The target is a thioesterase domain-containing protein from Eubacteriales: MADEAQLDAIARANAFAIYNGITTHQTGDGTAEAILEIGPDSLNPYGLLHGGAYYTLADCAAGSACRTDGRKYVTLHGSLDFIRSARAGQVIARARVEHRGRTTCLVSITVDDGAGTVYASGRFTFFCTGPL

The starting binder is a nanobody: EVQLVESGGGLVQPGGSLRLSCAASGFPFERYYMSWVRQAPGKGLEWVATISGDGKRKDYVDSVKGRFTISRDNAKKSLYLQMNSLRAEDTAVYYCARGPLKYRPSGYRGQGTLVTVSS

Here is the predicted structure of the unmutated complex.
Amino acid sequence: MADEAQLDAIARANAFAIYNGITTHQTGDGTAEAILEIGPDSLNPYGLLHGGAYYTLADCAAGSACRTDGRKYVTLHGSLDFIRSARAGQVIARARVEHRGRTTCLVSITVDDGAGTVYASGRFTFFCTGPL
Amino acid sequence: EVQLVESGGGLVQPGGSLRLSCAASGFPFERYYMSWVRQAPGKGLEWVATISGDGKRKDYVDSVKGRFTISRDNAKKSLYLQMNSLRAEDTAVYYCARGPLKYRPSGYRGQGTLVTVSS
Repeated sequence: MADEAQLDAIARANAFAIYNGITTHQTGDGTAEAILEIGPDSLNPYGLLHGGAYYTLADCAAGSACRTDGRKYVTLHGSLDFIRSARAGQVIARARVEHRGRTTCLVSITVDDGAGTVYASGRFTFFCTGPL
Repeated sequence: EVQLVESGGGLVQPGGSLRLSCAASGFPFERYYMSWVRQAPGKGLEWVATISGDGKRKDYVDSVKGRFTISRDNAKKSLYLQMNSLRAEDTAVYYCARGPLKYRPSGYRGQGTLVTVSS
């Protein structure tokens, strides 16, 4: 299990996530969440949560879930199926590691509103680049 | 209209306790991560604690762990902060705020309630 202080330091260093208003935390071994409050800077031109915001949120959650084993990871692949539009409120990406290989980590993702509405789901694959 | 109204601040001696309350209205409170943030005299905002919408996840700044407890009552649309073993460095205006705010303590918040810890 990775050191909590080390994981927090990595989250604080993620300037892109912080710029986008994303907060990430681990919820257990191989699990993590990322949270975004929808605002003007996260919307597409039609007033709906931007597809890129979904990907950023999911990638942050998935990466955080992978790093619970104490290793460094970079994204290899990520896919999301967009099920329902979100326009306001907080959205939560929930990540769970499905498989840890020697060099790869497979992660399942859901994005929801915290109250039962699923906005998106998908899978990410990360590549291990060494210890943290 | 979104409103957050803090109360329960006051003057207390070191080692004492206070319970802060925040009444929320104008949004679906139960869906939102909520935080307490504070601002000491002459300092910037500091994140204190966060609670998930369902109340199952709680997180605290290291300096208050074991002394402060965040809680919520979704039926009453209320957020709470129980502060025990208060220290002089806990003196600040305390704000109820929407969002987890751990890394970015800004965003919508109420007017604040002043807590002064002094002999």

The site combines a helical stretch of the target, including D8, A11, R12 and I18, with strands carrying T23, H25, E33, I35, E37, Q90 and I92, and a loop around A115. It mixes acidic side chains with hydrophobic patches, and all three of the nanobody's binding loops (CDR1, CDR2 and CDR3) reach it. Residues are numbered sequentially along each chain, not by an antibody scheme.

Every structure and outcome here is computed, and none is measured in an assay. Each design makes one mutation in the parent sequence, meaning the best nanobody so far.

The first design is Y33D. In CDR1, Y33 lies against the target's H25, I35 and I92, hydrogen bonds to E33 and makes a backbone hydrogen bond with Q90. Is predicted binding worse or better with Y33D?

Prediction: Worse. The variant cannot be placed on the target with confidence. Aspartate probably fails to cover the surface the ring did, and it would bring a negative charge close to the target's E33.

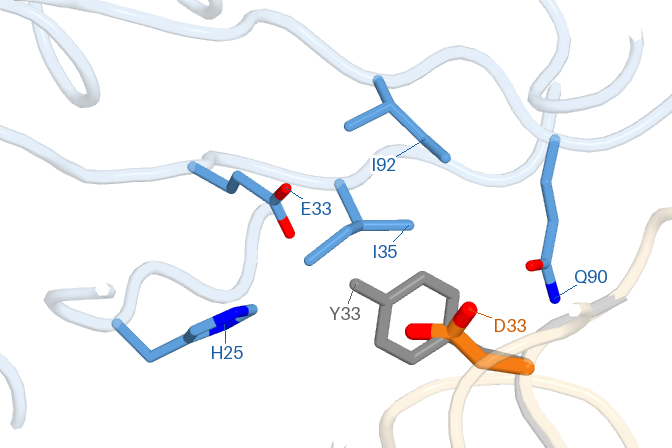
Y33D laid onto the parent's pose, with the old side chain in gray, the new one in orange, and target residues H25, E33, I35, Q90 and I92 in blue. Throughout, dashed lines are the polar contacts of just the one model drawn; a bond that most other predictions lack is treated as absent in the text.

G53, in CDR2, has no stable contact with the target. If G53L were made, would modelled binding suffer?

Prediction: No, it would improve. Leucine settles against the target's I92 and G114, while the binder's Y32 loses contact with target G89. The likely gain is the burial of a hydrophobic patch that glycine cannot reach. G53L joins the parent sequence.

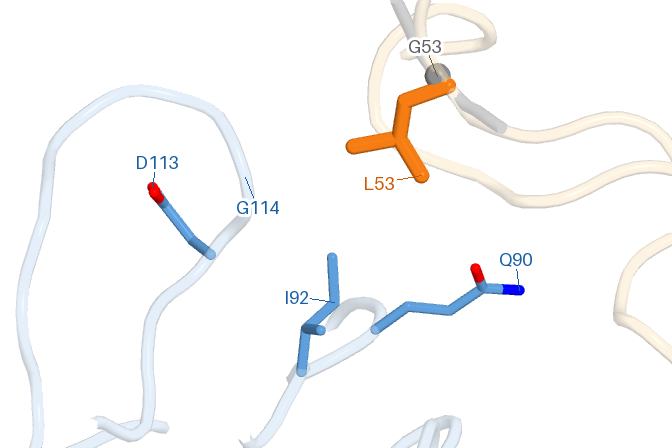
G53L beside target residues Q90, I92, D113 and G114.

In CDR1, Y32 now rests against the target's E37 and Q90. Is predicted binding diminished in the Y32F design?

Prediction: No, it is enhanced. Phenylalanine contacts the target's G89 and Q90. The tyrosine hydroxyl had no hydrogen bond to the target, so removing it may let the ring sit closer without burying an unpaired polar group. Y32F is carried forward.

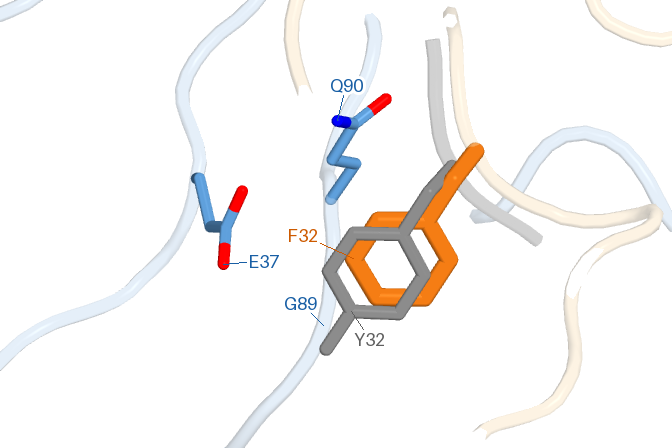
Y32F with target residues E37, G89 and Q90.

R57, in CDR2, hydrogen bonds to the backbone of the target's Q26. Is R57Y expected to bind better than the parent sequence, worse, or the same?

Prediction: Better. Tyrosine gives up that bond and leans on the target's H25, which also gains a hydrogen bond from the binder's Y33. The two tyrosines plausibly cooperate in holding the histidine. R57Y is kept.

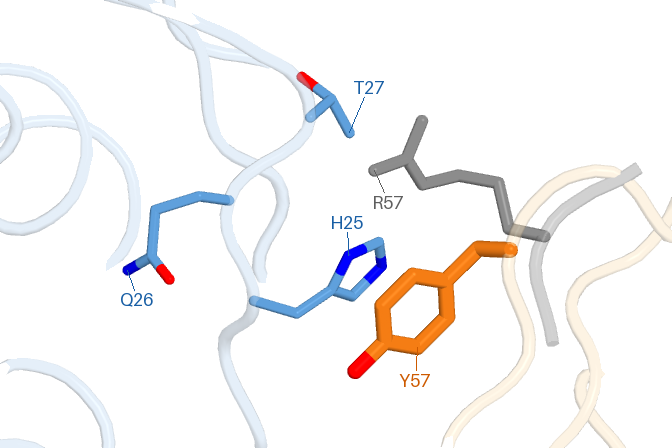
R57Y with target residues H25, Q26 and T27.

Next door in CDR2, K58 makes no lasting contact with the target. Is K58I predicted to be a poorer binder than the parent sequence?

Prediction: No, a roughly equivalent one. Isoleucine does not engage the target either, which probably explains the tolerance. Elsewhere, the binder's L53 loses contact with target I92, and its D59 is no longer near the like-charged target E4, changes that may offset each other. The parent keeps K58.

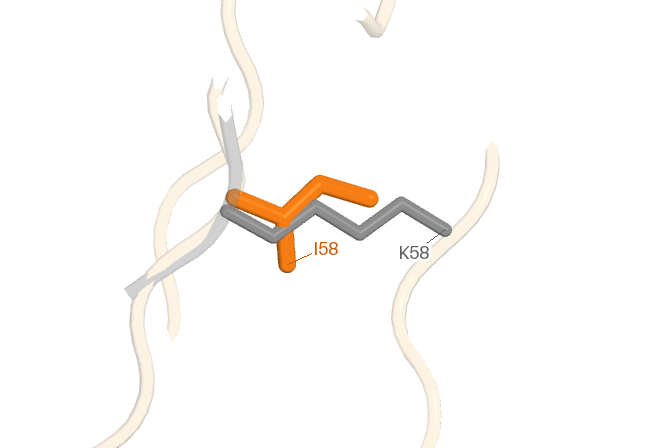
K58I, with no target residue close enough to be drawn.

L101, in CDR3, only grazes the target's T23. Does L101Y lose or gain predicted affinity?

Prediction: It loses affinity. Tyrosine finds no stable partner, although the binder's R104 picks up a contact with target G21. The contacts do not explain the loss; perhaps the larger ring disturbs the loop's shape. L101 stays.

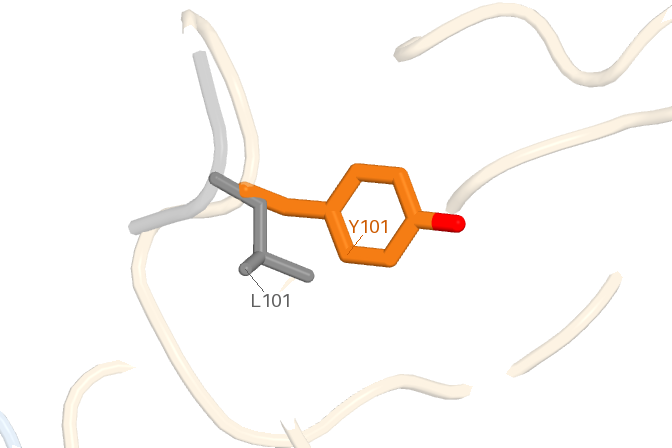
L101Y, with no target residue within drawing range.

Back in CDR2, L53 sits against the target's I92 and G114. Is computed binding worse or better with L53F?

Prediction: Worse. Phenylalanine reaches the same residues, but the binder's R104 no longer lies against target I18. Since leucine outperforms both glycine and phenylalanine, this spot seems to suit a medium-sized hydrophobic group, and a rigid ring may nudge the rest of the interface. Leucine is retained.

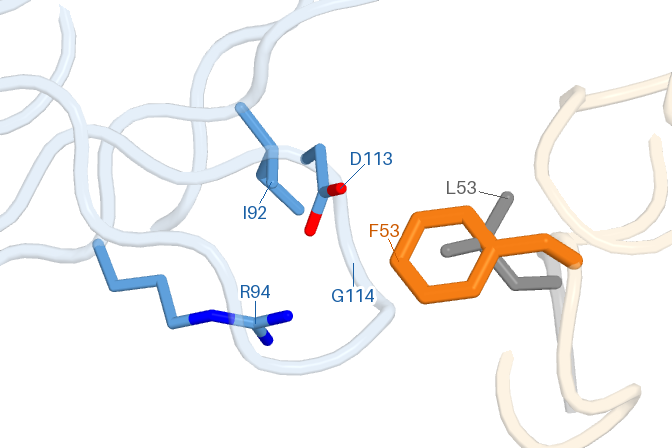
L53F near target residues I92, R94, D113 and G114.

Y103, in CDR3, hydrogen bonds to the target's D8 and nestles among A11, R12, I18 and T23. If Y103L were made, would predicted binding suffer?

Prediction: Yes, severely. Leucine still touches A11, R12 and I18, but loses the bond to D8 and the contact with T23. The binder's Y33 also loses its packing against target H25. Hydrophobic bulk alone appears insufficient where tyrosine supplies both reach and a hydroxyl, so Y103 remains.

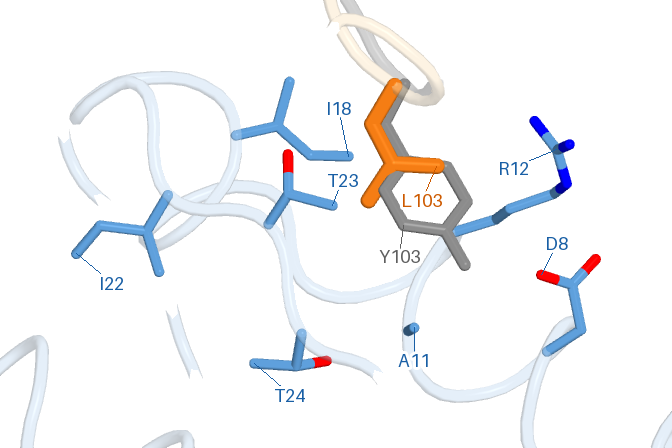
Y103L among target residues including D8, A11, R12, I18 and T23.

Its CDR3 neighbor K102 forms a salt bridge with the target's D8. Is modelled binding diminished in the K102P design?

Prediction: Yes, greatly diminished. No reliable binding pose emerges. Proline removes the positive charge and also restricts the backbone, and either could be responsible. The parent keeps its lysine.

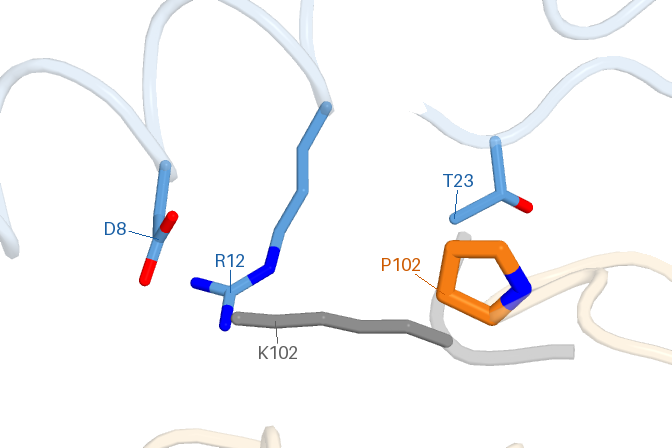
K102P with target residues D8, R12 and T23.

In CDR2, Y57 rests on the target's H25. Is Y57Q predicted to bind better than the parent sequence, worse, or the same?

Prediction: Far worse. Glutamine contacts both H25 and T27 on the target, and the binder's R104 gains a contact with target G21. Touching more residues does not guarantee a better interface: a flexible amide probably cannot replace a broad aromatic face against histidine. The mutation is dropped.

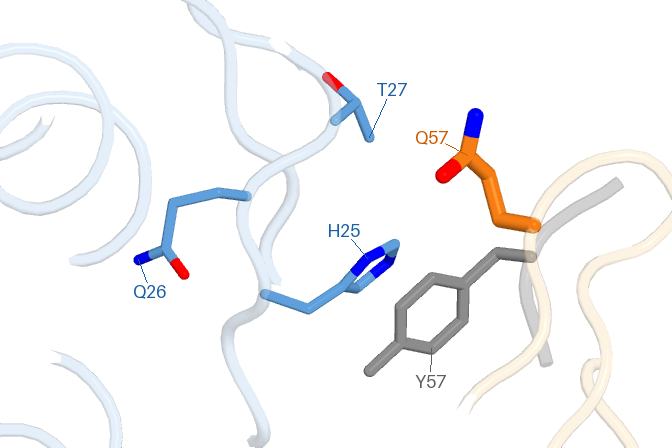
Y57Q beside target residues H25, Q26 and T27.

P100, in CDR3, fits against the target's T23 and I35. Is P100S expected to be a poorer binder than the parent sequence?

Prediction: Yes, a much poorer one. Serine keeps contact with T23 and even hydrogen bonds to it, but loses I35. The new bond apparently cannot repay the loss of hydrophobic contact, and the loop may also miss proline's stiffness. P100 stays.

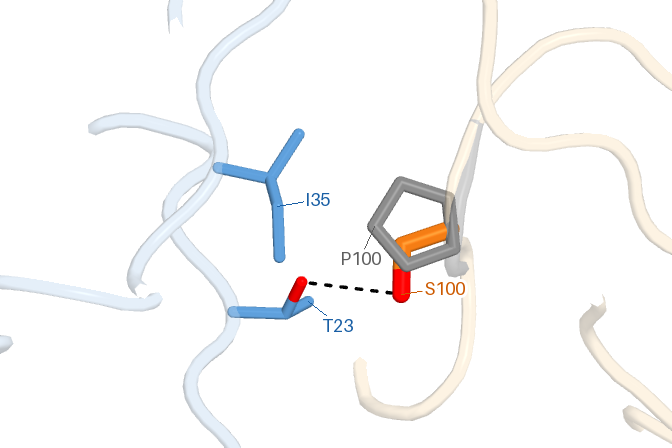
P100S with target residues T23 and I35.

In the current parent, Y33 of CDR1 hydrogen bonds to the target's H25 and E33, lies against H25 and I35, and keeps its backbone bond with Q90. Does Y33W lose or gain computed affinity?

Prediction: It loses a great deal. The variant has no dependable pose from which to read new contacts. Tryptophan is aromatic, but it is larger and lacks the hydroxyl. Together with Y33D, this suggests that the position depends on tyrosine's particular mix of shape and hydrogen bonding, and the parent keeps it.

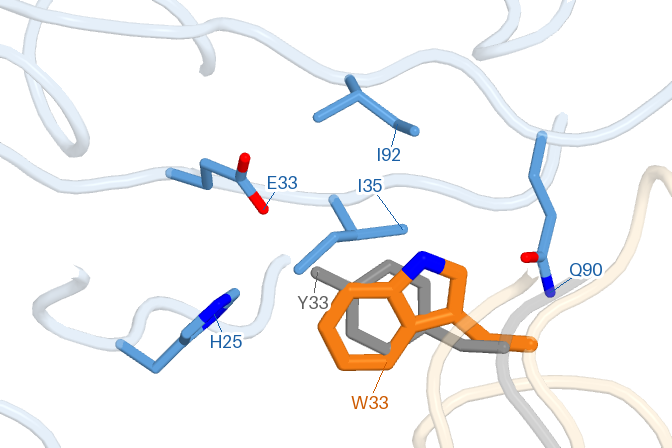
Y33W with target residues H25, E33, I35, Q90 and I92.

R31, also in CDR1, forms a salt bridge with the target's D113 and touches A115. Is predicted binding worse or better with R31V?

Prediction: Much worse. The complex cannot be modelled with confidence. Valine is short and uncharged, so it presumably gives up an anchor on this target loop. R31 is retained.

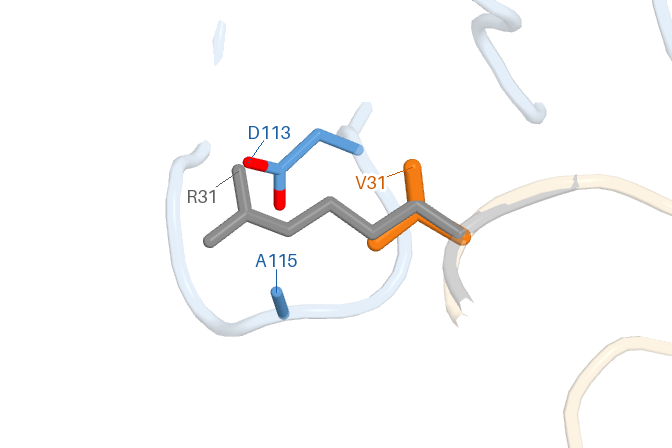
R31V laid onto the parent's pose, near target residues D113 and A115.

Y57N replaces the CDR2 ring that lies against the target's H25. If this mutation were made, would modelled binding suffer?

Prediction: Yes, badly. Asparagine only brushes the target's H25 and T27. Tyrosine outranks arginine, glutamine and asparagine here, which supports the idea that H25 favors an aromatic partner. Y57 stays.

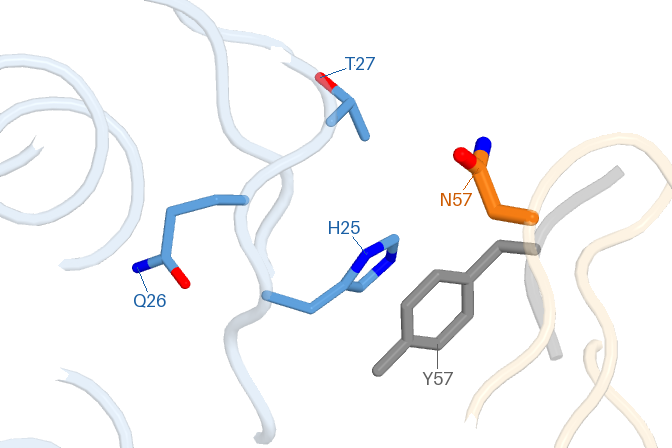
Y57N with target residues H25, Q26 and T27.

G99, in CDR3, makes only glancing contact with the target's Q90. Is predicted binding diminished in the G99H design?

Prediction: Yes, diminished. Histidine reaches the target's E37 and the binder's L101 meets target G21, but the binder's P100 loses contact with target T23. A side chain here may push the loop out of its preferred position, so the added contacts bring no net benefit. The glycine remains.

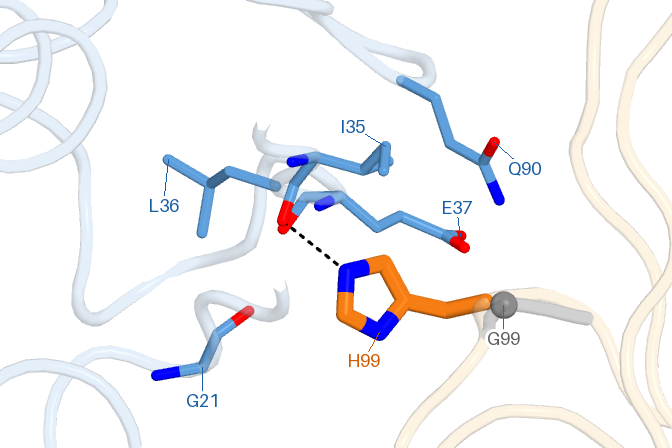
G99H among target residues G21, I35, L36, E37 and Q90.

The best design overall carries Y32F, G53L and R57Y: EVQLVESGGGLVQPGGSLRLSCAASGFPFERFYMSWVRQAPGKGLEWVATISLDGKYKDYVDSVKGRFTISRDNAKKSLYLQMNSLRAEDTAVYYCARGPLKYRPSGYRGQGTLVTVSS

Its predicted binding is far better than that of the starting nanobody, though confidence in the modelled interface is only moderate.

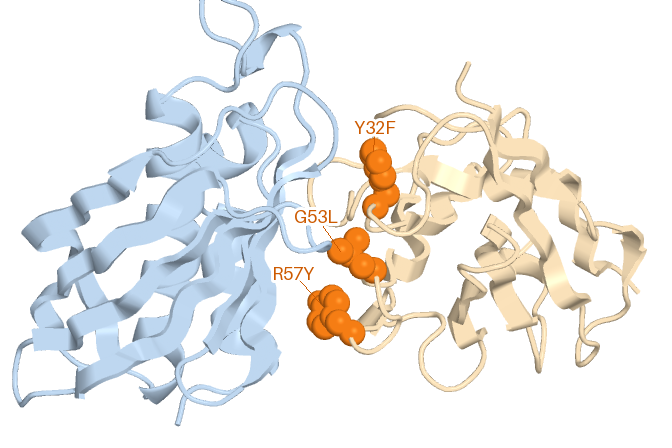
The final complex, with the target in pale blue, the binder in pale orange, and the side chains changed by Y32F, G53L and R57Y as orange spheres.

The predictions favor a binder that meets this target's acidic residues with positive charges: R31 for target D113, K102 for target D8, and R98 for target E37, although no mutation tests that last pair. They also favor tyrosines that both pack and hydrogen bond, with Y33 over the target's H25, E33 and I35, and Y103 in the helical patch around D8.

Around those anchors, the preferred binder has a plain phenyl ring at position 32, a medium-sized hydrophobic side chain at 53 against target I92 and G114, and an aromatic ring at 57 against target H25. CDR3 does best with G99, P100 and L101 intact, while position 58 tolerates isoleucine. The predictions argue against removing the salt bridges, replacing packed rings with smaller polar groups, or adding bulk at binder positions 33, 53, 99 and 101.